# Side-chain changes in a nanobody directed at a Methylophilus protein

The target was a beta-lactamase hydrolase domain-containing protein from Methylophilus, possibly a single domain of it.

Target sequence: MNLKQIDQHYSISDQLTPEDLNALAAQGTTLVVNFRPDGEGGESQPVSQALASQAAALGIAYAYIPVVPNQISTEHVAQLQTLLISHPGPVVGFCRTGNRANQVYQLALQSPAVAAQSKPACCGGSAETKEGLLDKVKGWFKE

Starting nanobody, numbered sequentially: QVQLQESGGGLVQAGGSLRLSCAASGNIFRYDYYGWYRQAPGKEREFVAAIDNRVRTKYADSVKGRFTISRDNAKNTVYLQMNSLKPEDTAVYYCASVLMSYWGQGTQVTVSS

Folding the sequences together gives this model.
Amino acid sequence: MNLKQIDQHYSISDQLTPEDLNALAAQGTTLVVNFRPDGEGGESQPVSQALASQAAALGIAYAYIPVVPNQISTEHVAQLQTLLISHPGPVVGFCRTGNRANQVYQLALQSPAVAAQSKPACCGGSAETKEGLLDKVKGWFKE
Amino acid sequence: QVQLQESGGGLVQAGGSLRLSCAASGNIFRYDYYGWYRQAPGKEREFVAAIDNRVRTKYADSVKGRFTISRDNAKNTVYLQMNSLKPEDTAVYYCASVLMSYWGQGTQVTVSS
Repeated sequence: MNLKQIDQHYSISDQLTPEDLNALAAQGTTLVVNFRPDGEGGESQPVSQALASQAAALGIAYAYIPVVPNQISTEHVAQLQTLLISHPGPVVGFCRTGNRANQVYQLALQSPAVAAQSKPACCGGSAETKEGLLDKVKGWFKE
Repeated sequence: QVQLQESGGGLVQAGGSLRLSCAASGNIFRYDYYGWYRQAPGKEREFVAAIDNRVRTKYADSVKGRFTISRDNAKNTVYLQMNSLKPEDTAVYYCASVLMSYWGQGTQVTVSS
């Protein structure tokens, strides 16, 4: 496990094994995100389901967002943003080397937040309420 | 749950400066937007300044050029630098977490003539 901390919230790693998840649990990791498609590394690559089962046994949340090299999409970025917002504790993303895990994260930091994009168009709050004041700010940063 | 705590308010003469701080708990600060709002006695709460996760900013016209919002992700803190203060800036100033919809308790700013 070649773990590299990016900031206080997010770290990246090369391919994780089920044993590596034990170490991450001991360090207080709350979410592991697997960006590596199953089968990419052949038989030596742990399947995502095996890692998910070990994470569940350790109380670590697990997400599978397979990204083919050089094919990061807006959906991948949005999925990671949603997970980071819902998991404020330490998060580890991994792929073969950590590079895709870092690229998706850097795009997530630079993209509009998904929570600001999910507000229903028909149901904006009044500008005079606390909710209306916050909704205006969400609208200003959508673009 | 996210907690927001404002500090740095006080009494200052017109033309003076204050720096407000808003400490946010937890590690979700990097993805949230933050705003400063104010409420003068007998008036409705109004927008002052906002900053998004990409460090873009917006200001109310009444404070543009005098106030600066910033964020320090390492300290999970948002700042409002207030320069060239005027008596009409007197209000309780509130910090808000925009995406998670949390509000601080407020800090009083009083600008005397």

All structures and differences in binding were predicted, not measured.

## 1. Positions 52 and 54

Swapped into the starting nanobody, D to W at position 52 and R to V at position 54 impaired predicted binding. In CDR2, D52 had rested against target F141, while R54 had lain along target Q110 to P112 and hydrogen-bonded to the Q110 backbone. Valine cannot make that side-chain bond, which may have mattered, but the variant could not be placed reliably. The starting sequence remained the working design.

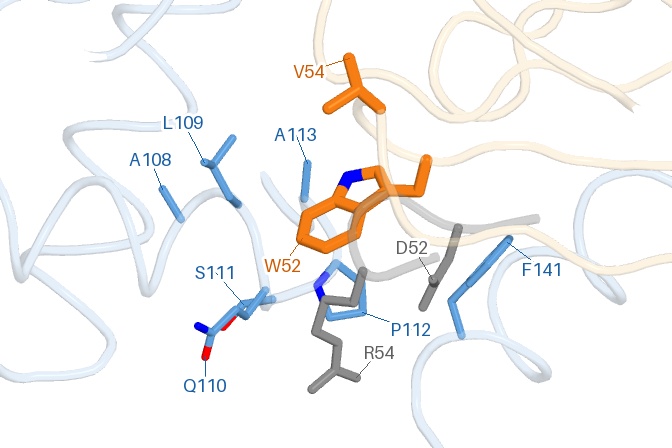
D to W at position 52 and R to V at position 54, with old side chains gray, new ones orange, and target residues, including Q110, P112 and F141, blue. In every panel, a dashed line is a polar contact in that particular model; the text follows the consensus of the predictions, so the two can differ.

## 2. Positions 26 and 56

In the model, G to D at position 26 and R to Q at position 56 appeared to leave the nanobody better at binding. Position 26 had no stable contact before or after. Q56 stayed against target F141 but lost arginine's hydrogen bond to its backbone, and binder R30 lost contact with target L109. Binder E44 no longer lay near target E128, perhaps easing charge repulsion, though the contacts offered no clear explanation. Both changes were kept.

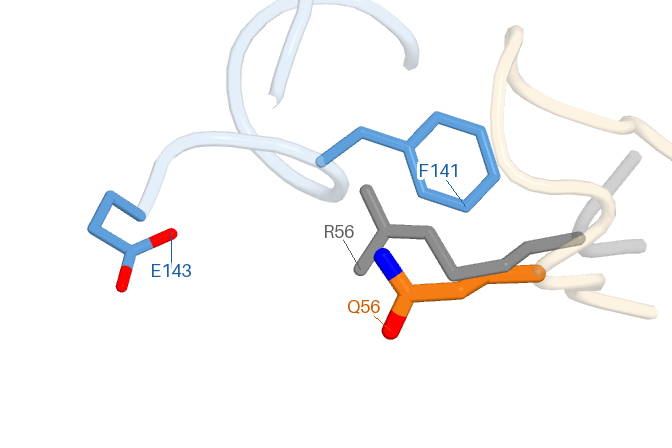
R to Q at position 56, with target F141 and E143.

## 3. Positions 31, 57 and 98

A variant with Y to L at position 31, T to Q at position 57 and V to Y at position 98 was predicted to bind more strongly than the working design. In CDR1, L31 gave up tyrosine's hydrogen bonds to target H9 and Y105 but still met L84 and L109, suggesting that nonpolar contact sufficed there. In CDR3, Y98 retained valine's neighbours and added a backbone hydrogen bond to target K138. Position 57 only grazed the target. All three changes were carried forward.

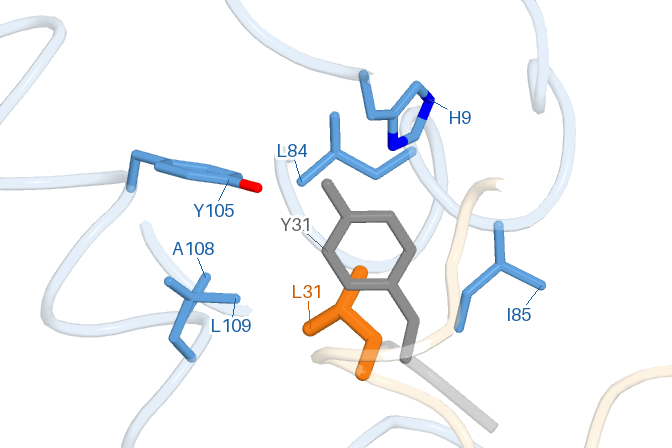
Y to L at position 31, with target H9, L84, Y105 and L109.

## 4. Positions 27, 33 and 54

Introduced together, N to G at position 27, Y to I at position 33 and R to T at position 54 boosted predicted binding. Position 27 exchanged its hydrogen bond to target P88 for one between its own backbone and target H9. I33 lost tyrosine's bond to target A113 but settled against V114, V137 and F141, a hydrophobic group that plausibly suited it. T54 still met target Q110 and P112, and binder L31 now also reached target Q81 and I85. This variant became the working design.

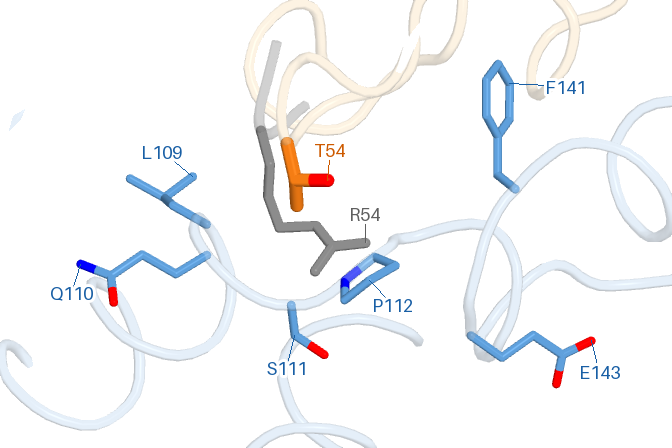
R to T at position 54, with target Q110, S111 and P112.

## 5. Positions 33, 50 and 101

As modelled, I to N at position 33, A to P at position 50 and S to W at position 101 left the nanobody far worse at binding. No dependable pose emerged. I33 and A50 had both touched target F141, so a polar amide and a backbone-constraining proline may have disturbed that hydrophobic patch. S101 had only brushed target K130. The changes were dropped.

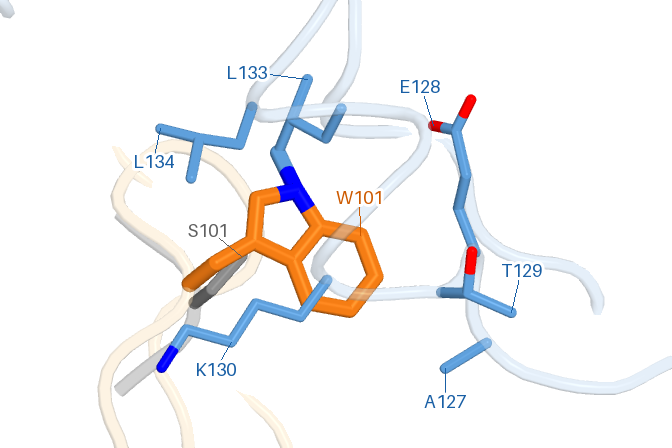
S to W at position 101, with target K130, L133 and L134.

## 6. Positions 53, 54 and 98

The variant carrying N to S at position 53, T to R at position 54 and Y to V at position 98 was predicted to be much the weaker binder. N53 had hydrogen-bonded to the target backbone at L109, S111 and A113. In the variant's different pose, S53 scarcely reached target Q110, R54 bonded to the backbone of target F141 and E143, and V98 lacked tyrosine's contact with target W140. Serine may have been too short to hold the target loop. The working design stood.

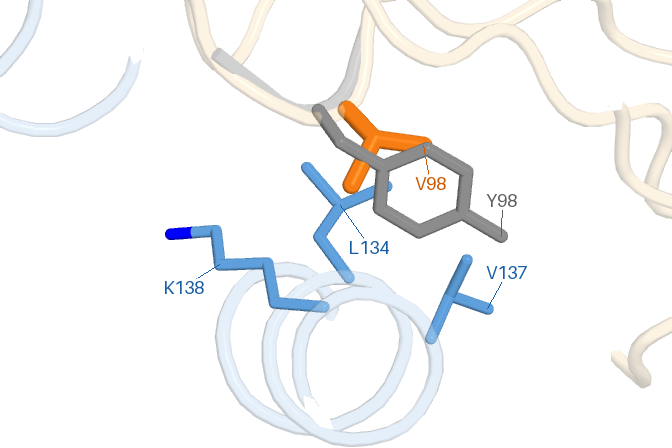
Y to V at position 98, with target L134, V137 and K138 and the old binder laid onto the new pose.

## 7. Positions 28, 31 and 52

Placed in the working design, I to Y at position 28, L to I at position 31 and D to E at position 52 severely impaired predicted binding. I28 and L31 had shared the surface around target I85, and D52 had adjoined target F141. Altered bulk or branching might have spoiled these fits, but the pose was too uncertain to tell. None of the changes was kept.

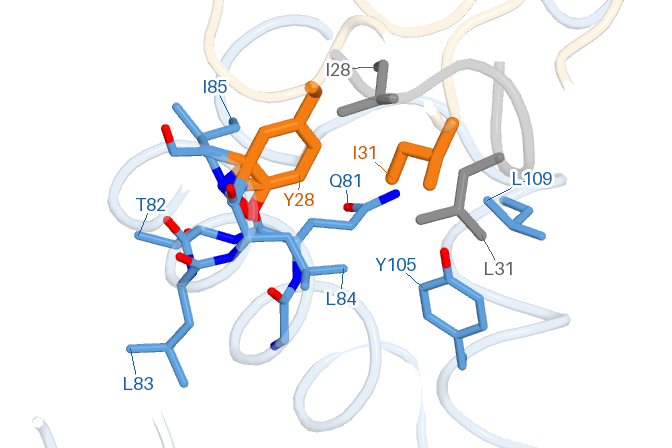
I to Y at position 28 and L to I at position 31, with target Q81, L84, I85 and L109.

## 8. Positions 28, 31 and 54

In the model, I to S at position 28, L to F at position 31 and T to R at position 54 appeared to make binding far worse. S28 lost isoleucine's contact with target P88. F31 additionally reached target Y105 and A108, and R54 bonded to the backbone of target K142 and E143. However, binder A50 parted from target F141, and binder N53 from target P112, so the new contacts may have come at the expense of more useful ones. The variant was set aside.

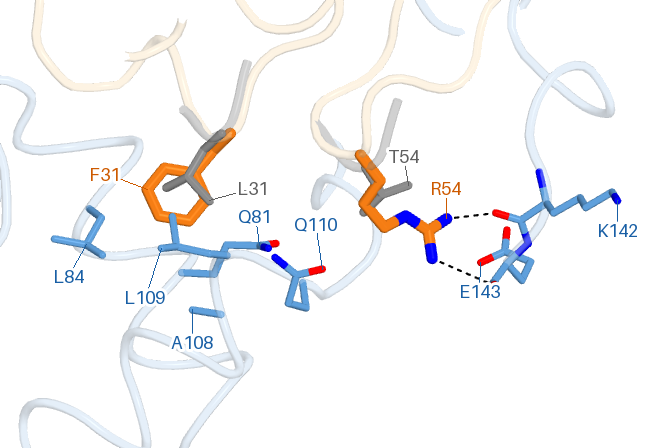
L to F at position 31 and T to R at position 54, with target L84, A108, K142 and E143.

## 9. Positions 53 and 98

Built with N to S at position 53 and Y to I at position 98, the next variant was a far weaker binder by prediction. It had no reliable placement. As in variant 6, both asparagine's hydrogen bonds and tyrosine's broad contact with target L133, V137 and W140 were at stake, so their contributions could not be separated. The working design was retained.

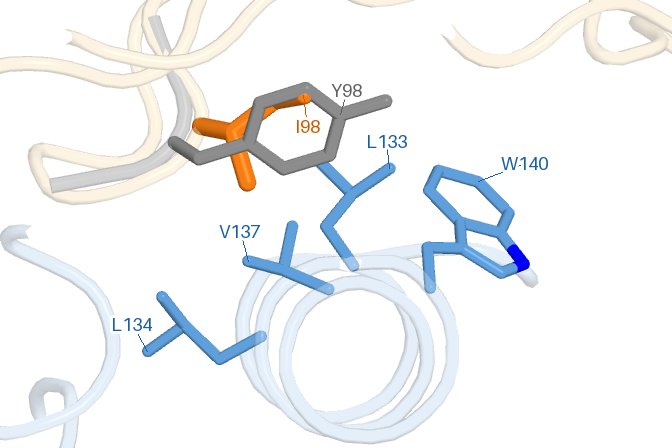
Y to I at position 98, laid onto the earlier design's pose, with target L133, V137 and W140.

## 10. Positions 31, 98 and 101

Changing L to F at position 31, Y to L at position 98 and S to D at position 101 sharply reduced predicted binding. F31 gained target Y105 and A108 but lost I85, L98 held only target V137, and D101 found no lasting partner. Binder Q56 also lost its hydrogen bond to target K142. Reduced coverage of the target by position 98 plausibly contributed. These changes were discarded.

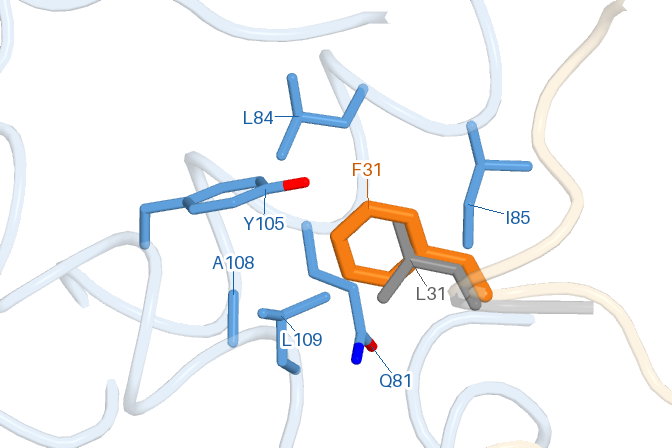
L to F at position 31, with target L84, I85, Y105 and A108.

## 11. Positions 31, 54 and 99

With L to P at position 31, T to R at position 54 and L to F at position 99, the modelled nanobody appeared much worse at binding. L31 and L99 had both met target I85, while T54 had lain beside target Q110 and P112. Proline may have distorted CDR1, although no trustworthy pose was available to support this. The working design was unchanged.

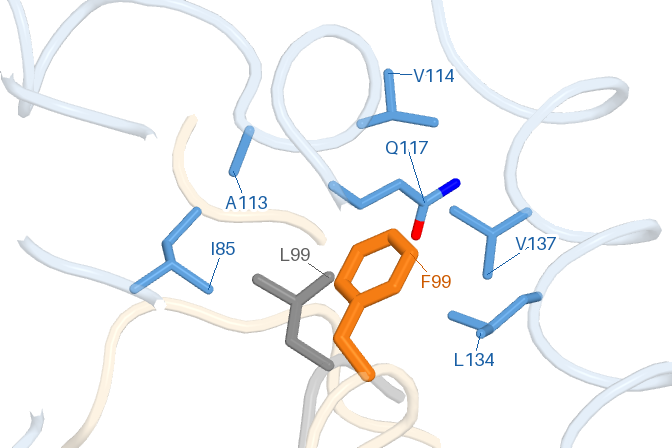
L to F at position 99, laid onto the earlier design's pose, with target I85 and Q117.

## 12. Positions 50, 53 and 99

The variant combining A to N at position 50, N to Q at position 53 and L to I at position 99 was computed to bind far more weakly. It adopted another pose, in which N50 hydrogen-bonded to target Q49 and S53, Q53 bonded to the backbone of target Y64, and I99 met target A63 and L83. All three positions had left their former partners, suggesting a poor fit at the original site. The variant was not kept.

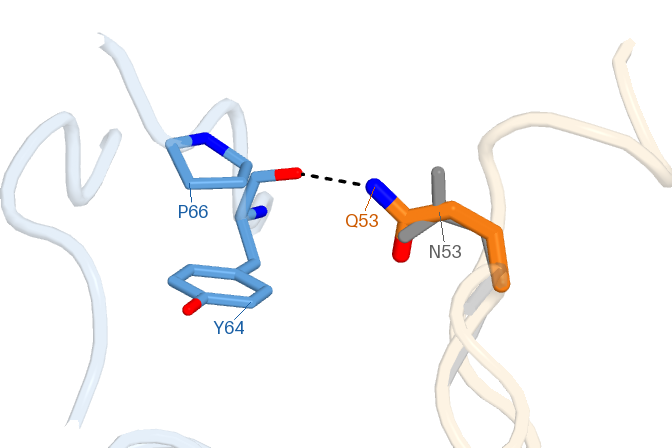
N to Q at position 53, with target Y64 and P66 and the old binder laid onto the new pose.

## 13. Positions 50 and 100

Swapped into the working design, A to Y at position 50 and M to W at position 100 greatly impaired predicted binding. A50 had fitted against target W140 and F141, whereas Y50 made no consistent contact. W100 reached target P88, but the pose shifted and binder I33 lost target V137 and F141. There may have been too little room for a ring at position 50. Neither change was retained.

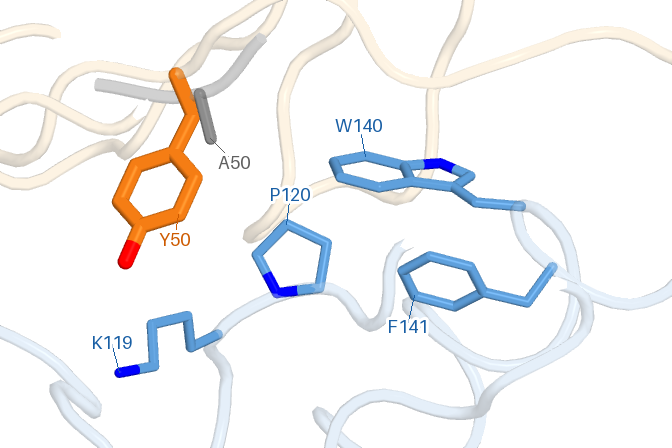
A to Y at position 50, with target K119, P120, W140 and F141.

## 14. Positions 27, 31 and 56

In the model, G to N at position 27, L to Y at position 31 and Q to R at position 56 left binding far poorer. G27 had bonded to target H9, L31 had occupied the patch around target L84, and Q56 had bonded to target K142. The variant gave no credible pose. Since all three changes restored starting residues, their effect may have depended on the surrounding sequence. They were dropped.

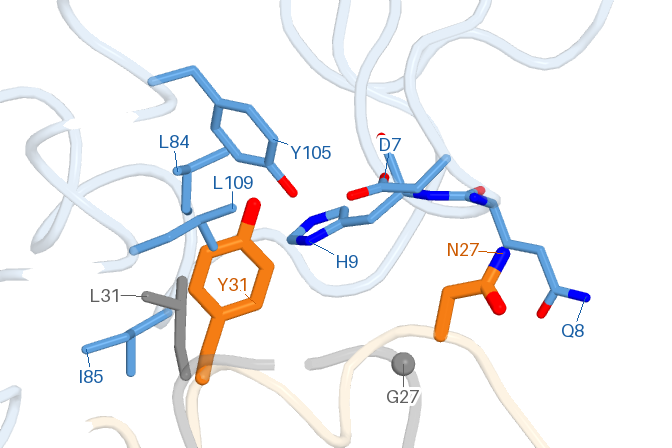
L to Y at position 31 and G to N at position 27, laid onto the earlier design's pose, with target H9, L84 and Y105.

## 15. Positions 28 and 52

The variant with I to L at position 28 and D to N at position 52 was predicted to be much weaker than the working design. Both positions kept their partners. Elsewhere, binder L31 lost target Q81 and I85 and binder Q56 lost contact with target K142, while binder L99 gained target A115. The local contacts did not explain so large a decline from such conservative changes, and neither was kept.

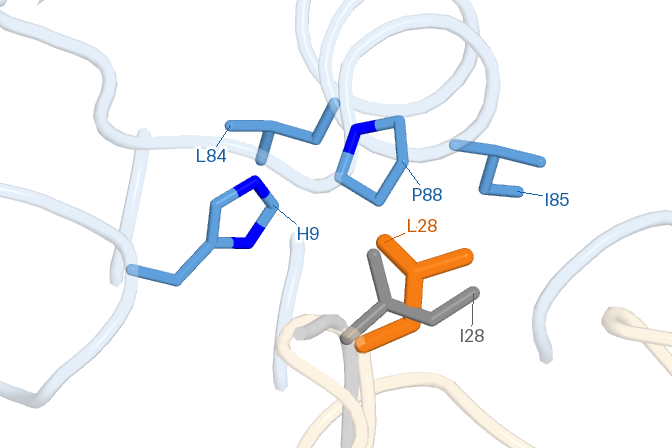
I to L at position 28, with target I85 and P88.

## The final design and the target's preferences

The best design was variant 4, which accumulated the changes of variants 2, 3 and 4. It was predicted to bind far better than the starting nanobody, with a confidently modelled interface.

Final sequence: QVQLQESGGGLVQAGGSLRLSCAASDGIFRLDIYGWYRQAPGKEREFVAAIDNTVQQKYADSVKGRFTISRDNAKNTVYLQMNSLKPEDTAVYYCASYLMSYWGQGTQVTVSS

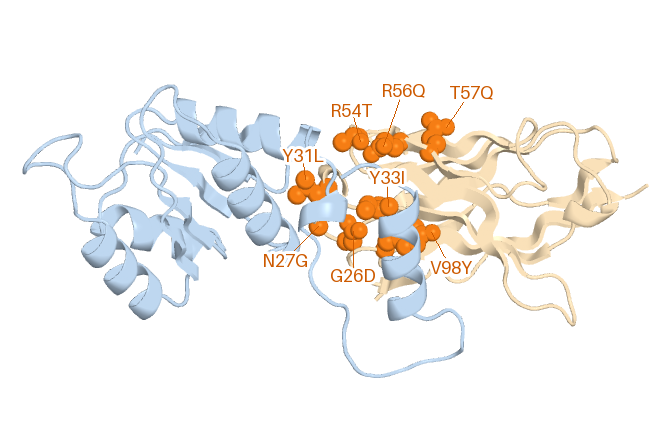
The final complex, with the target pale blue, the binder pale orange and side chains that differ from the start as orange spheres.

Because no change was tested alone, preferences at individual positions remained inferences. The predictions favored aliphatic side chains, I28, L31 and L99, around target I85, with binder R30 forming a salt bridge to target D7. On the hydrophobic surface of target V137, W140 and F141, they favored a nonpolar I33, a small A50 and an aromatic Y98. The amides of binder N53 and Q56 supplied hydrogen bonds to the target backbone, and G27, D52 and T54 completed the favored set.

The predictions disfavored combinations that enlarged position 50, made position 33 polar, removed the ring at position 98, or replaced binder I28, L31, D52 or N53, even with close chemical relatives. They appeared to reward a fit to both hydrophobic patches at once more than extra bulk at either.